The target is a methyltransferase FkbM domain-containing protein from Acidobacteriota.

Target sequence: MSFVQTARHYFDMLGLQLRQAKLGHRQCGFSNFDEERMLGRFIAEFLPPCHSRTAVDIGAGDGVKSSNTYALFRGGWQGLGVEGDRSRARRLARAYKNFAGVAAVNALVTPANVVQLLRSHGVETDFGVLSLDIDSYDYWVLDALLRSFRPRIVVTEINEKIPPPIKFVVKYDPEFRLQHHFFGYSIASLEDLCERHNYALIALEYNNAFLAPRELEGVRPLDAVEAYRHGYLERADRQERFWRNSDMEILHSLEPAAAARFIEHFFARHRGKYDLCIARPAEVEHAHI

Starting minibinder sequence: SELERLLRRLGGDPDAEVIEVITRFPDSAVYTLYVKNRRGDEFFATVRLKLNDDGDDFDIDIDVDHDDEDKRREIERALREYFESLK

Backbone model:
Amino acid sequence: MSFVQTARHYFDMLGLQLRQAKLGHRQCGFSNFDEERMLGRFIAEFLPPCHSRTAVDIGAGDGVKSSNTYALFRGGWQGLGVEGDRSRARRLARAYKNFAGVAAVNALVTPANVVQLLRSHGVETDFGVLSLDIDSYDYWVLDALLRSFRPRIVVTEINEKIPPPIKFVVKYDPEFRLQHHFFGYSIASLEDLCERHNYALIALEYNNAFLAPRELEGVRPLDAVEAYRHGYLERADRQERFWRNSDMEILHSLEPAAAARFIEHFFARHRGKYDLCIARPAEVEHAHI
Amino acid sequence: SELERLLRRLGGDPDAEVIEVITRFPDSAVYTLYVKNRRGDEFFATVRLKLNDDGDDFDIDIDVDHDDEDKRREIERALREYFESLK
Repeated sequence: MSFVQTARHYFDMLGLQLRQAKLGHRQCGFSNFDEERMLGRFIAEFLPPCHSRTAVDIGAGDGVKSSNTYALFRGGWQGLGVEGDRSRARRLARAYKNFAGVAAVNALVTPANVVQLLRSHGVETDFGVLSLDIDSYDYWVLDALLRSFRPRIVVTEINEKIPPPIKFVVKYDPEFRLQHHFFGYSIASLEDLCERHNYALIALEYNNAFLAPRELEGVRPLDAVEAYRHGYLERADRQERFWRNSDMEILHSLEPAAAARFIEHFFARHRGKYDLCIARPAEVEHAHI
Repeated sequence: SELERLLRRLGGDPDAEVIEVITRFPDSAVYTLYVKNRRGDEFFATVRLKLNDDGDDFDIDIDVDHDDEDKRREIERALREYFESLK
């Protein structure tokens, strides 16, 4: 069967799948996937009733579309959303206009300013929920934030294209511009942040990782390999939902060394603007130093 | 497969390691390819196929990663010929 014949067959098959999905599919909430429901569970587990209901949304966009925090603010939580784009920040302000105690902030968040930004808006050290998604140098903003704040639940976007054990981190650059798949950090690099700040990875929902401080009662840490496999890689609809990731799909079939070389070629135009490391198993060759 | 045999020939080794990952969509397909021969010489290739609006032809976009420019052109030419033959 030629590709043209295969493409026509594939188109017809998709039409059938779309009709079946529409008949059985229900979309509830504002988050991209199941994050809103998962947050509800973690709030019930890790925020006692007396704990403050404060959320911070860094990279809040328009405040509604794909929001992990909109339902919280609508439900009476206080806090702030921060958005760097002026147009989206104006929409954010409109979305928040009727939420008492919720600020919409037009600011470009950086590792150097994030702590002062939160403090200047009265955010307490152990606030309830952090949502972080700025599609850039997210690793460094999170690292800086966790030096001074201890949110009880963190939702942070990882770069889902890059599997463990590959550690990938975009370097801080005040001139950063999002280009295709070049942003953020891999889940293996998130493990380094978790270890540094004594946080635990407790879930992955596609590309959003959930963290909690290890000192909280009942925290059950996941390792990055298991979380990645169950939360992203083995999801039945992954390739359809993340169709733009198809040009990096081979990373799931390559040995780590070959995968790292692929990434270096794929990001050749970004050479010097990221960190790339592979956690190597203890090699027997180390005994011959 | 016919593509796998072509890839081994392009690798210069009938026993070359070949990894072929195909992602299919309604009007397009993306092939991500890796070849490594036993001497350690390797290449990556991405082939994007896009069905035209009329559904009777497809565009072929090929990107090859290898250090040698002549080798990149040879691989691209061979892959283009293969996918053109499927029309």

All structures and binding changes described here are computed predictions, not measurements.

## Trial 1: Val21

The first substitution is valine 21 to histidine, on the binder's first strand, where the valine rests against the target's Glu249 and Ile250. Predicted binding is sharply reduced, and the starting design remains the incumbent. The variant cannot be placed reliably on the target. A polar ring is probably a poor replacement for a branched hydrocarbon beside Ile250.

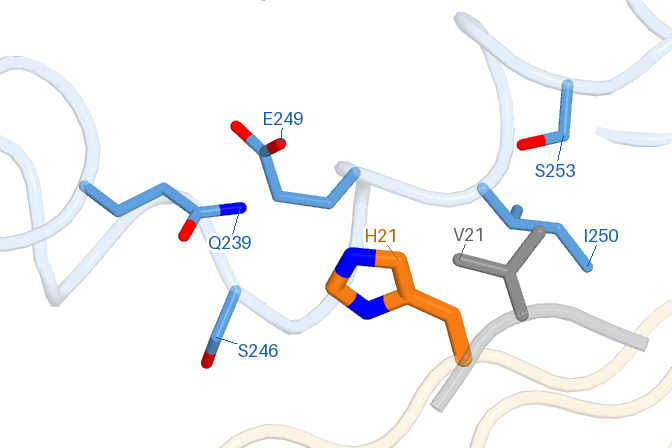
Valine 21 to histidine, with the old side chain gray, the new one orange, and target residues including Glu249 and Ile250 blue. The close-ups each come from a single predicted structure, whose polar contacts are dashed; the text goes by what most predictions agree on, which may be fewer bonds.

## Trial 2: Phe44

On the binder's third strand, phenylalanine 44 to tyrosine adds a hydroxyl to a ring that lies against Arg261, Phe262 and His265 of a target helix. The variant scores far below the incumbent. No dependable complex emerges, but the site may have neither room nor a hydrogen-bonding partner for the hydroxyl.

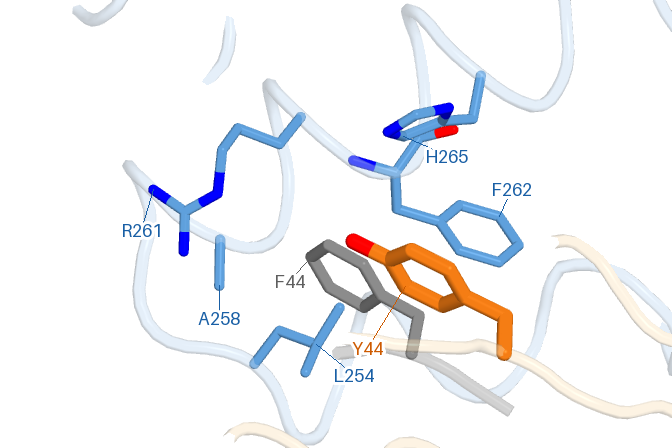
Phenylalanine 44 to tyrosine, beside the target's Arg261, Phe262 and His265.

## Trial 3: Phe44

Phenylalanine 44 to proline replaces the same binder ring. The predicted effect is strongly negative, and the binding geometry becomes uncertain. Proline gives up the aromatic surface and lacks a backbone amide hydrogen, so both the packing and the strand itself are likely to suffer.

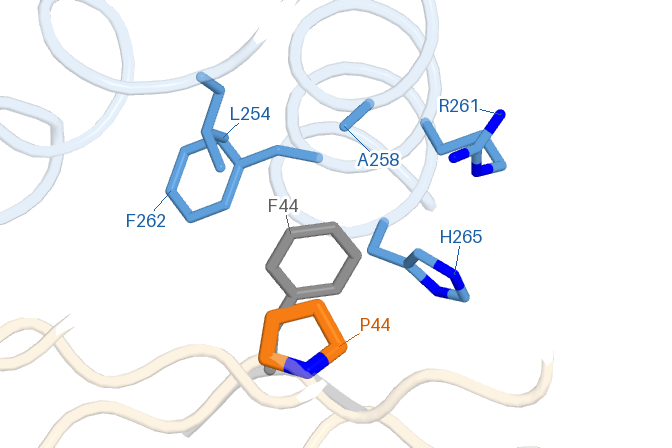
Phenylalanine 44 to proline, laid onto the incumbent's pose near the target's Arg261, Phe262 and His265.

## Trial 4: Tyr34

Tyrosine 34 to isoleucine alters the binder's second strand, where the tyrosine contacts the target's Leu254 and Ala258. This is predicted to diminish binding greatly. With no trustworthy placement to inspect, a reasonable guess is that isoleucine, though hydrophobic and well suited to strands, cannot reach as far as the ring.

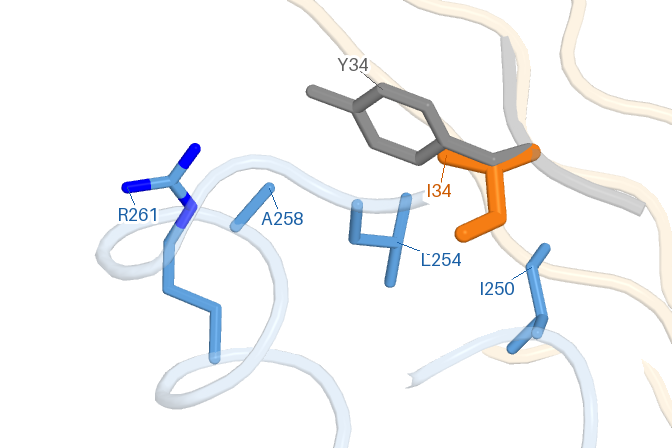
Tyrosine 34 to isoleucine, superposed on the incumbent's pose near the target's Leu254 and Ala258.

## Trial 5: Thr46

Threonine 46 to isoleucine changes a residue on the binder's third strand that has no consistent contact with the target. The variant outperforms the starting design in silico by a wide margin and becomes the incumbent.

Ile46 lies against the target's Asp247 and Phe266, the binder shifts, and its Thr32 gains a hydrogen bond to the backbone of target Ile250. Isoleucine keeps the beta branching that favors a strand while trading a hydroxyl for an ethyl group, which probably fills space next to Phe266 that threonine leaves open.

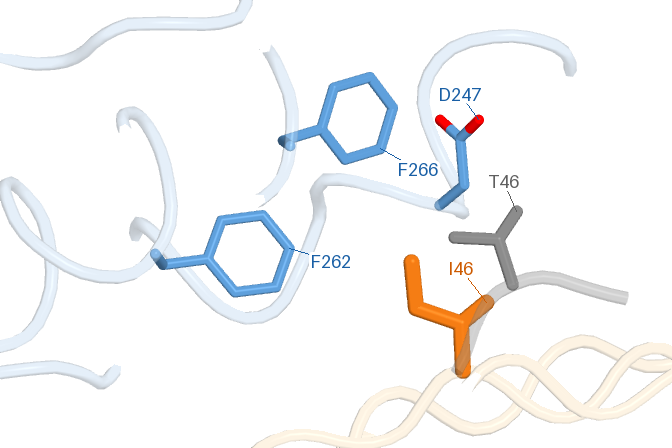
Threonine 46 to isoleucine, with the target's Asp247, Phe262 and Phe266.

## Trial 6: Asp65

With Ile46 in place, the next substitution is aspartate 65 to tyrosine, on the binder's fourth strand. The aspartate touches the target's His265 and forms a hydrogen bond with it. Predicted binding is improved, and Tyr65 is carried forward.

The tyrosine loses that hydrogen bond but meets the target's Phe262, His265 and Phe266. The binder resettles, bringing its Phe44 against target Leu254 and its Ile46 against target Phe262. Covering this aromatic patch seems to be worth more than a polar bond for which water competes.

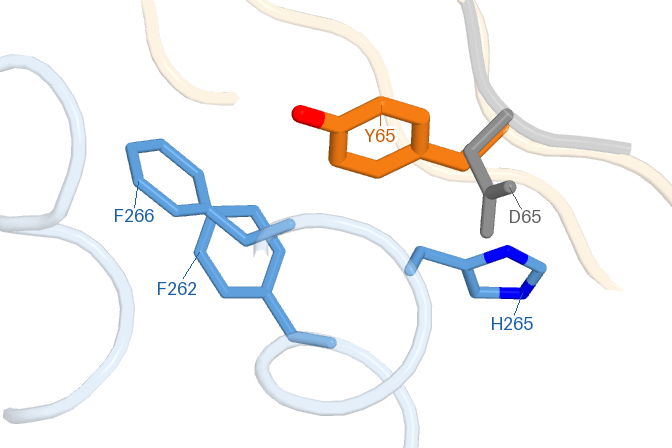
Aspartate 65 to tyrosine, with the old binder laid onto the new pose beside the target's Phe262, His265 and Phe266.

## Trial 7: Lys87

Lysine 87 to methionine changes the binder's C-terminal residue, which makes no lasting contact with the target. Predicted binding is essentially unchanged, so the incumbent stays. The methionine only grazes the target's Val4, presumably burying too little surface to matter.

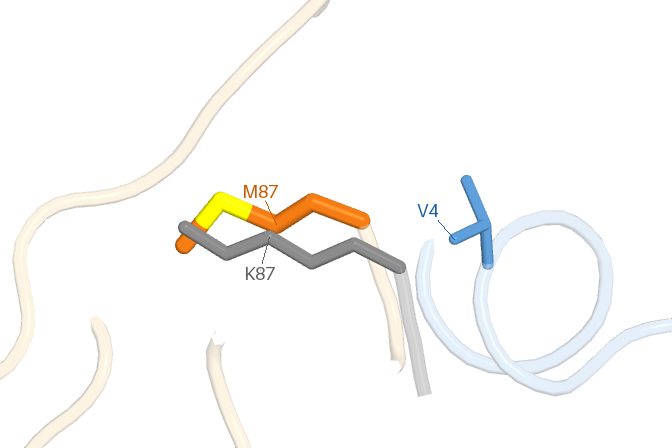
Lysine 87 to methionine, near the target's Val4.

## Trial 8: Pro26

Proline 26 to isoleucine falls in a binder loop, at a position with no stable target contact in the incumbent. The predicted effect is neutral, and the proline is kept. Ile26 reaches the target's Leu18 and the binder moves, but the contacts do not explain why this brings no advantage.

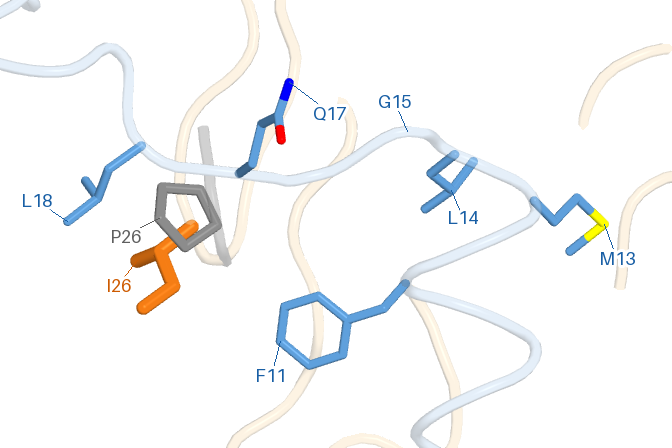
Proline 26 to isoleucine, with target residues including Phe11, Leu14 and Leu18.

## Trial 9: Val21

Valine 21 to isoleucine adds a carbon to the binder side chain that faces the target's Glu249 and Ile250. The variant scores about level with the incumbent and is not adopted. Ile21 keeps those partners and adds target Ser253, while binder Pro26 meets target Leu18 and binder Thr23 leaves target Gln239. Set beside the histidine result, this suggests that a branched, nonpolar side chain matters more here than its exact length.

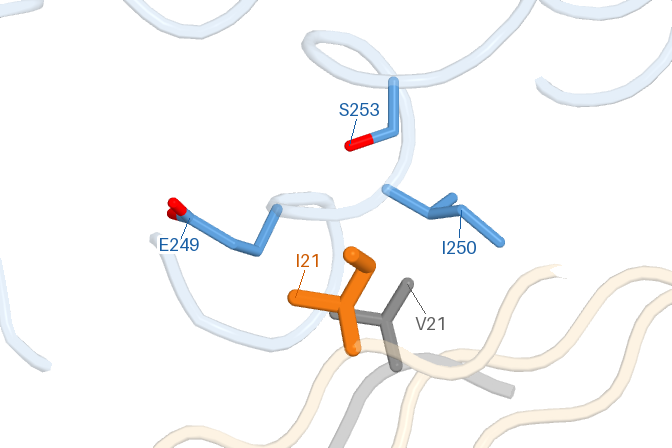
Valine 21 to isoleucine, with the target's Glu249, Ile250 and Ser253.

## Trial 10: Phe44

Phenylalanine 44 to histidine swaps the binder ring that now sits among the target's Leu254, Arg261, Phe262 and His265. The variant underperforms badly in silico.

His44 retains only Phe262 and His265, and as the binder shifts, its Ile46 and Tyr65 both lose touch with target Phe262. The smaller, more polar ring appears to unsettle its neighbors as well. Taken with the tyrosine and proline variants, this points to a site that needs a full-sized, wholly nonpolar ring.

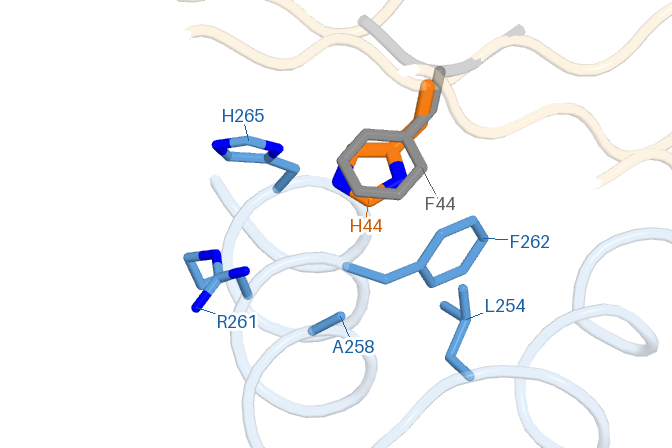
Phenylalanine 44 to histidine, with the target's Leu254, Arg261, Phe262 and His265.

## Trial 11: Asp56

Aspartate 56 to methionine removes a charge from a binder loop position that has no regular partner on the target. Predicted binding is about the same, and the incumbent stands. Met56 merely brushes the target's Arg8, which probably offers it little shelter from water.

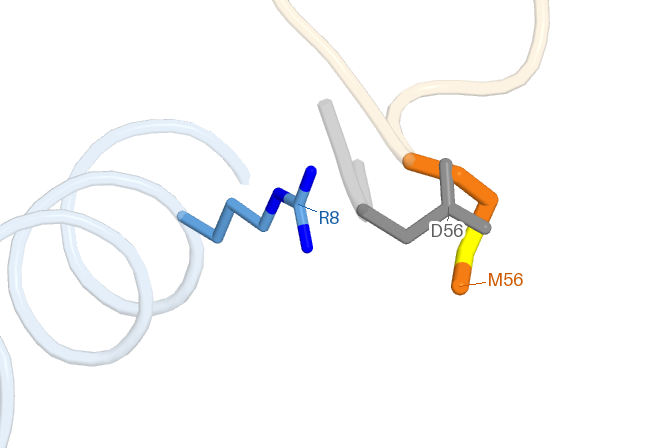
Aspartate 56 to methionine, near the target's Arg8.

## Trial 12: Ile19

Isoleucine 19 to arginine puts a charge on the binder's first strand, where the isoleucine leans on the target's Ile250 and Ser253. The predicted effect is negligible, and Ile19 stays. The arginine gives up that packing and forms a hydrogen bond to the backbone of Ser253, while binder Tyr34 picks up contact with Ile250. These gains and losses may roughly cancel.

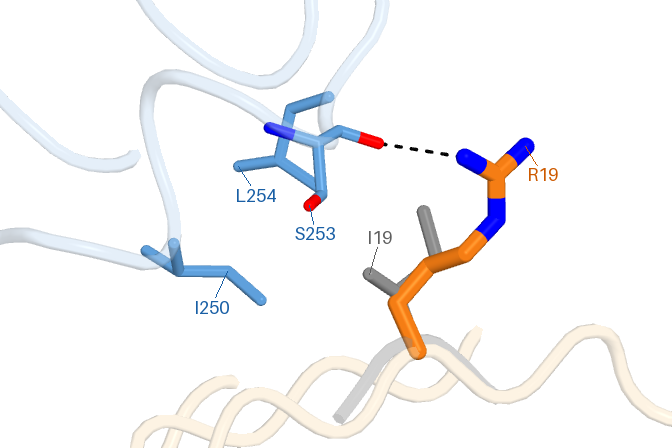
Isoleucine 19 to arginine, with the target's Ile250, Ser253 and Leu254.

## Trial 13: Glu81

Glutamate 81 to arginine reverses a charge on the binder's second helix, at a position without persistent target contact. The variant roughly matches the incumbent in silico and is set aside. The arginine finds no partner on the target either, which likely accounts for the result.

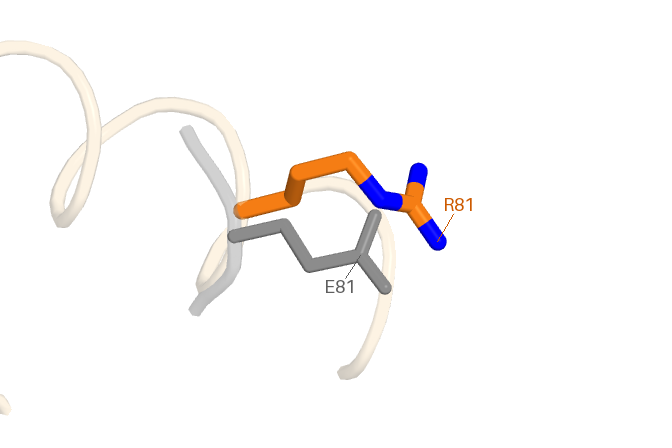
Glutamate 81 to arginine, with no target residue close enough to draw.

## Trial 14: Leu86

Leucine 86 to isoleucine affects the same binder helix, again at a residue that does not steadily engage the target. Predicted binding is effectively unchanged, so the leucine remains. The binder shifts and its Leu51 meets target Val4, but Ile86 itself stays out of the interface, and the rearrangement seems to count for little.

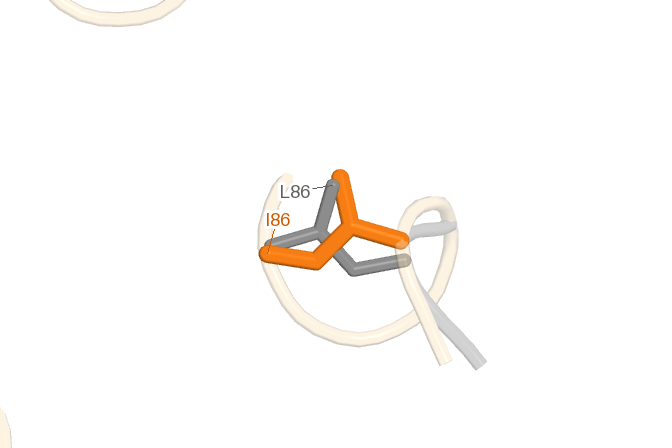
Leucine 86 to isoleucine, with the old binder laid onto the new pose and no target residue near enough to show.

## Trial 15: Pro26

Proline 26 to valine returns to the binder loop, where the proline has no firm hold on the target. The variant scores on a par with the incumbent and does not replace it. Val26 contacts target Gly15, and binder Arg24 contacts target Leu14. As with isoleucine here, extra contact near the target's N-terminus apparently adds little.

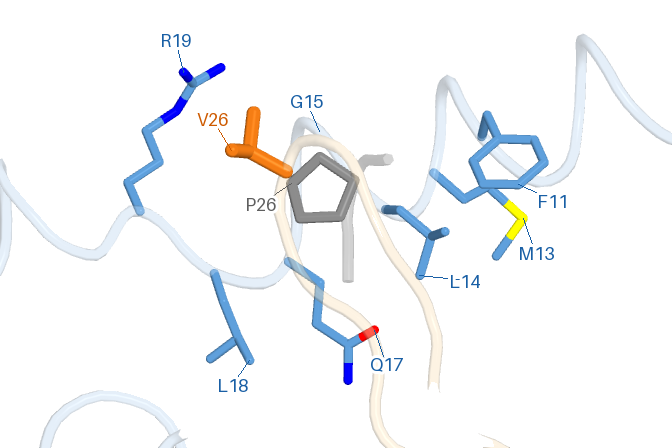
Proline 26 to valine, with target residues including Leu14, Gly15 and Leu18.

## The resulting design

The best design of the series carries threonine 46 to isoleucine and aspartate 65 to tyrosine. Its predicted binding is greatly improved over the start, and its interface is modelled with confidence.

Final sequence: SELERLLRRLGGDPDAEVIEVITRFPDSAVYTLYVKNRRGDEFFAIVRLKLNDDGDDFDIDIDVYHDDEDKRREIERALREYFESLK

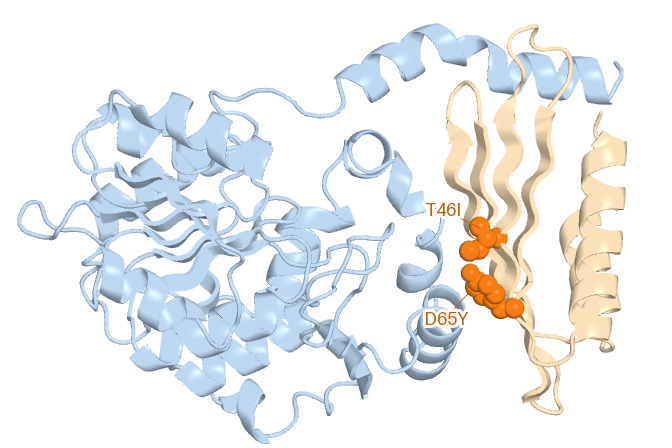
The whole final complex, with the target pale blue, the binder pale orange, and the substituted Ile46 and Tyr65 as orange spheres.

## What this target wants from a binder

The predictions favor a beta sheet that presents nonpolar side chains to the target surface formed by Ile250, Leu254, Phe262, His265 and Phe266. At its center, binder position 44 prefers phenylalanine, supported by a branched hydrophobe at 46 and an aromatic ring at 65. Binder position 34 favors tyrosine over the shorter isoleucine, and position 21 takes valine or isoleucine. Position 19 is more forgiving, accepting arginine as well as isoleucine.

Around this core, the modelled complex has salt bridges from binder Glu42 to target Arg261 and from binder Arg48 to target Asp247. Binder Thr32 bonds to the backbone of target Ile250, and binder Phe25 rests on target Trp243. None of these binder residues is varied, so their individual worth is untested.

The predictions argue against histidine at binder position 21, isoleucine at 34, and tyrosine, histidine or proline at 44. The substitutions tried in the binder's loops, second helix and C-terminus make little difference. The predicted gains come from extending nonpolar packing over the target's Phe262 and Phe266 while leaving the existing core intact.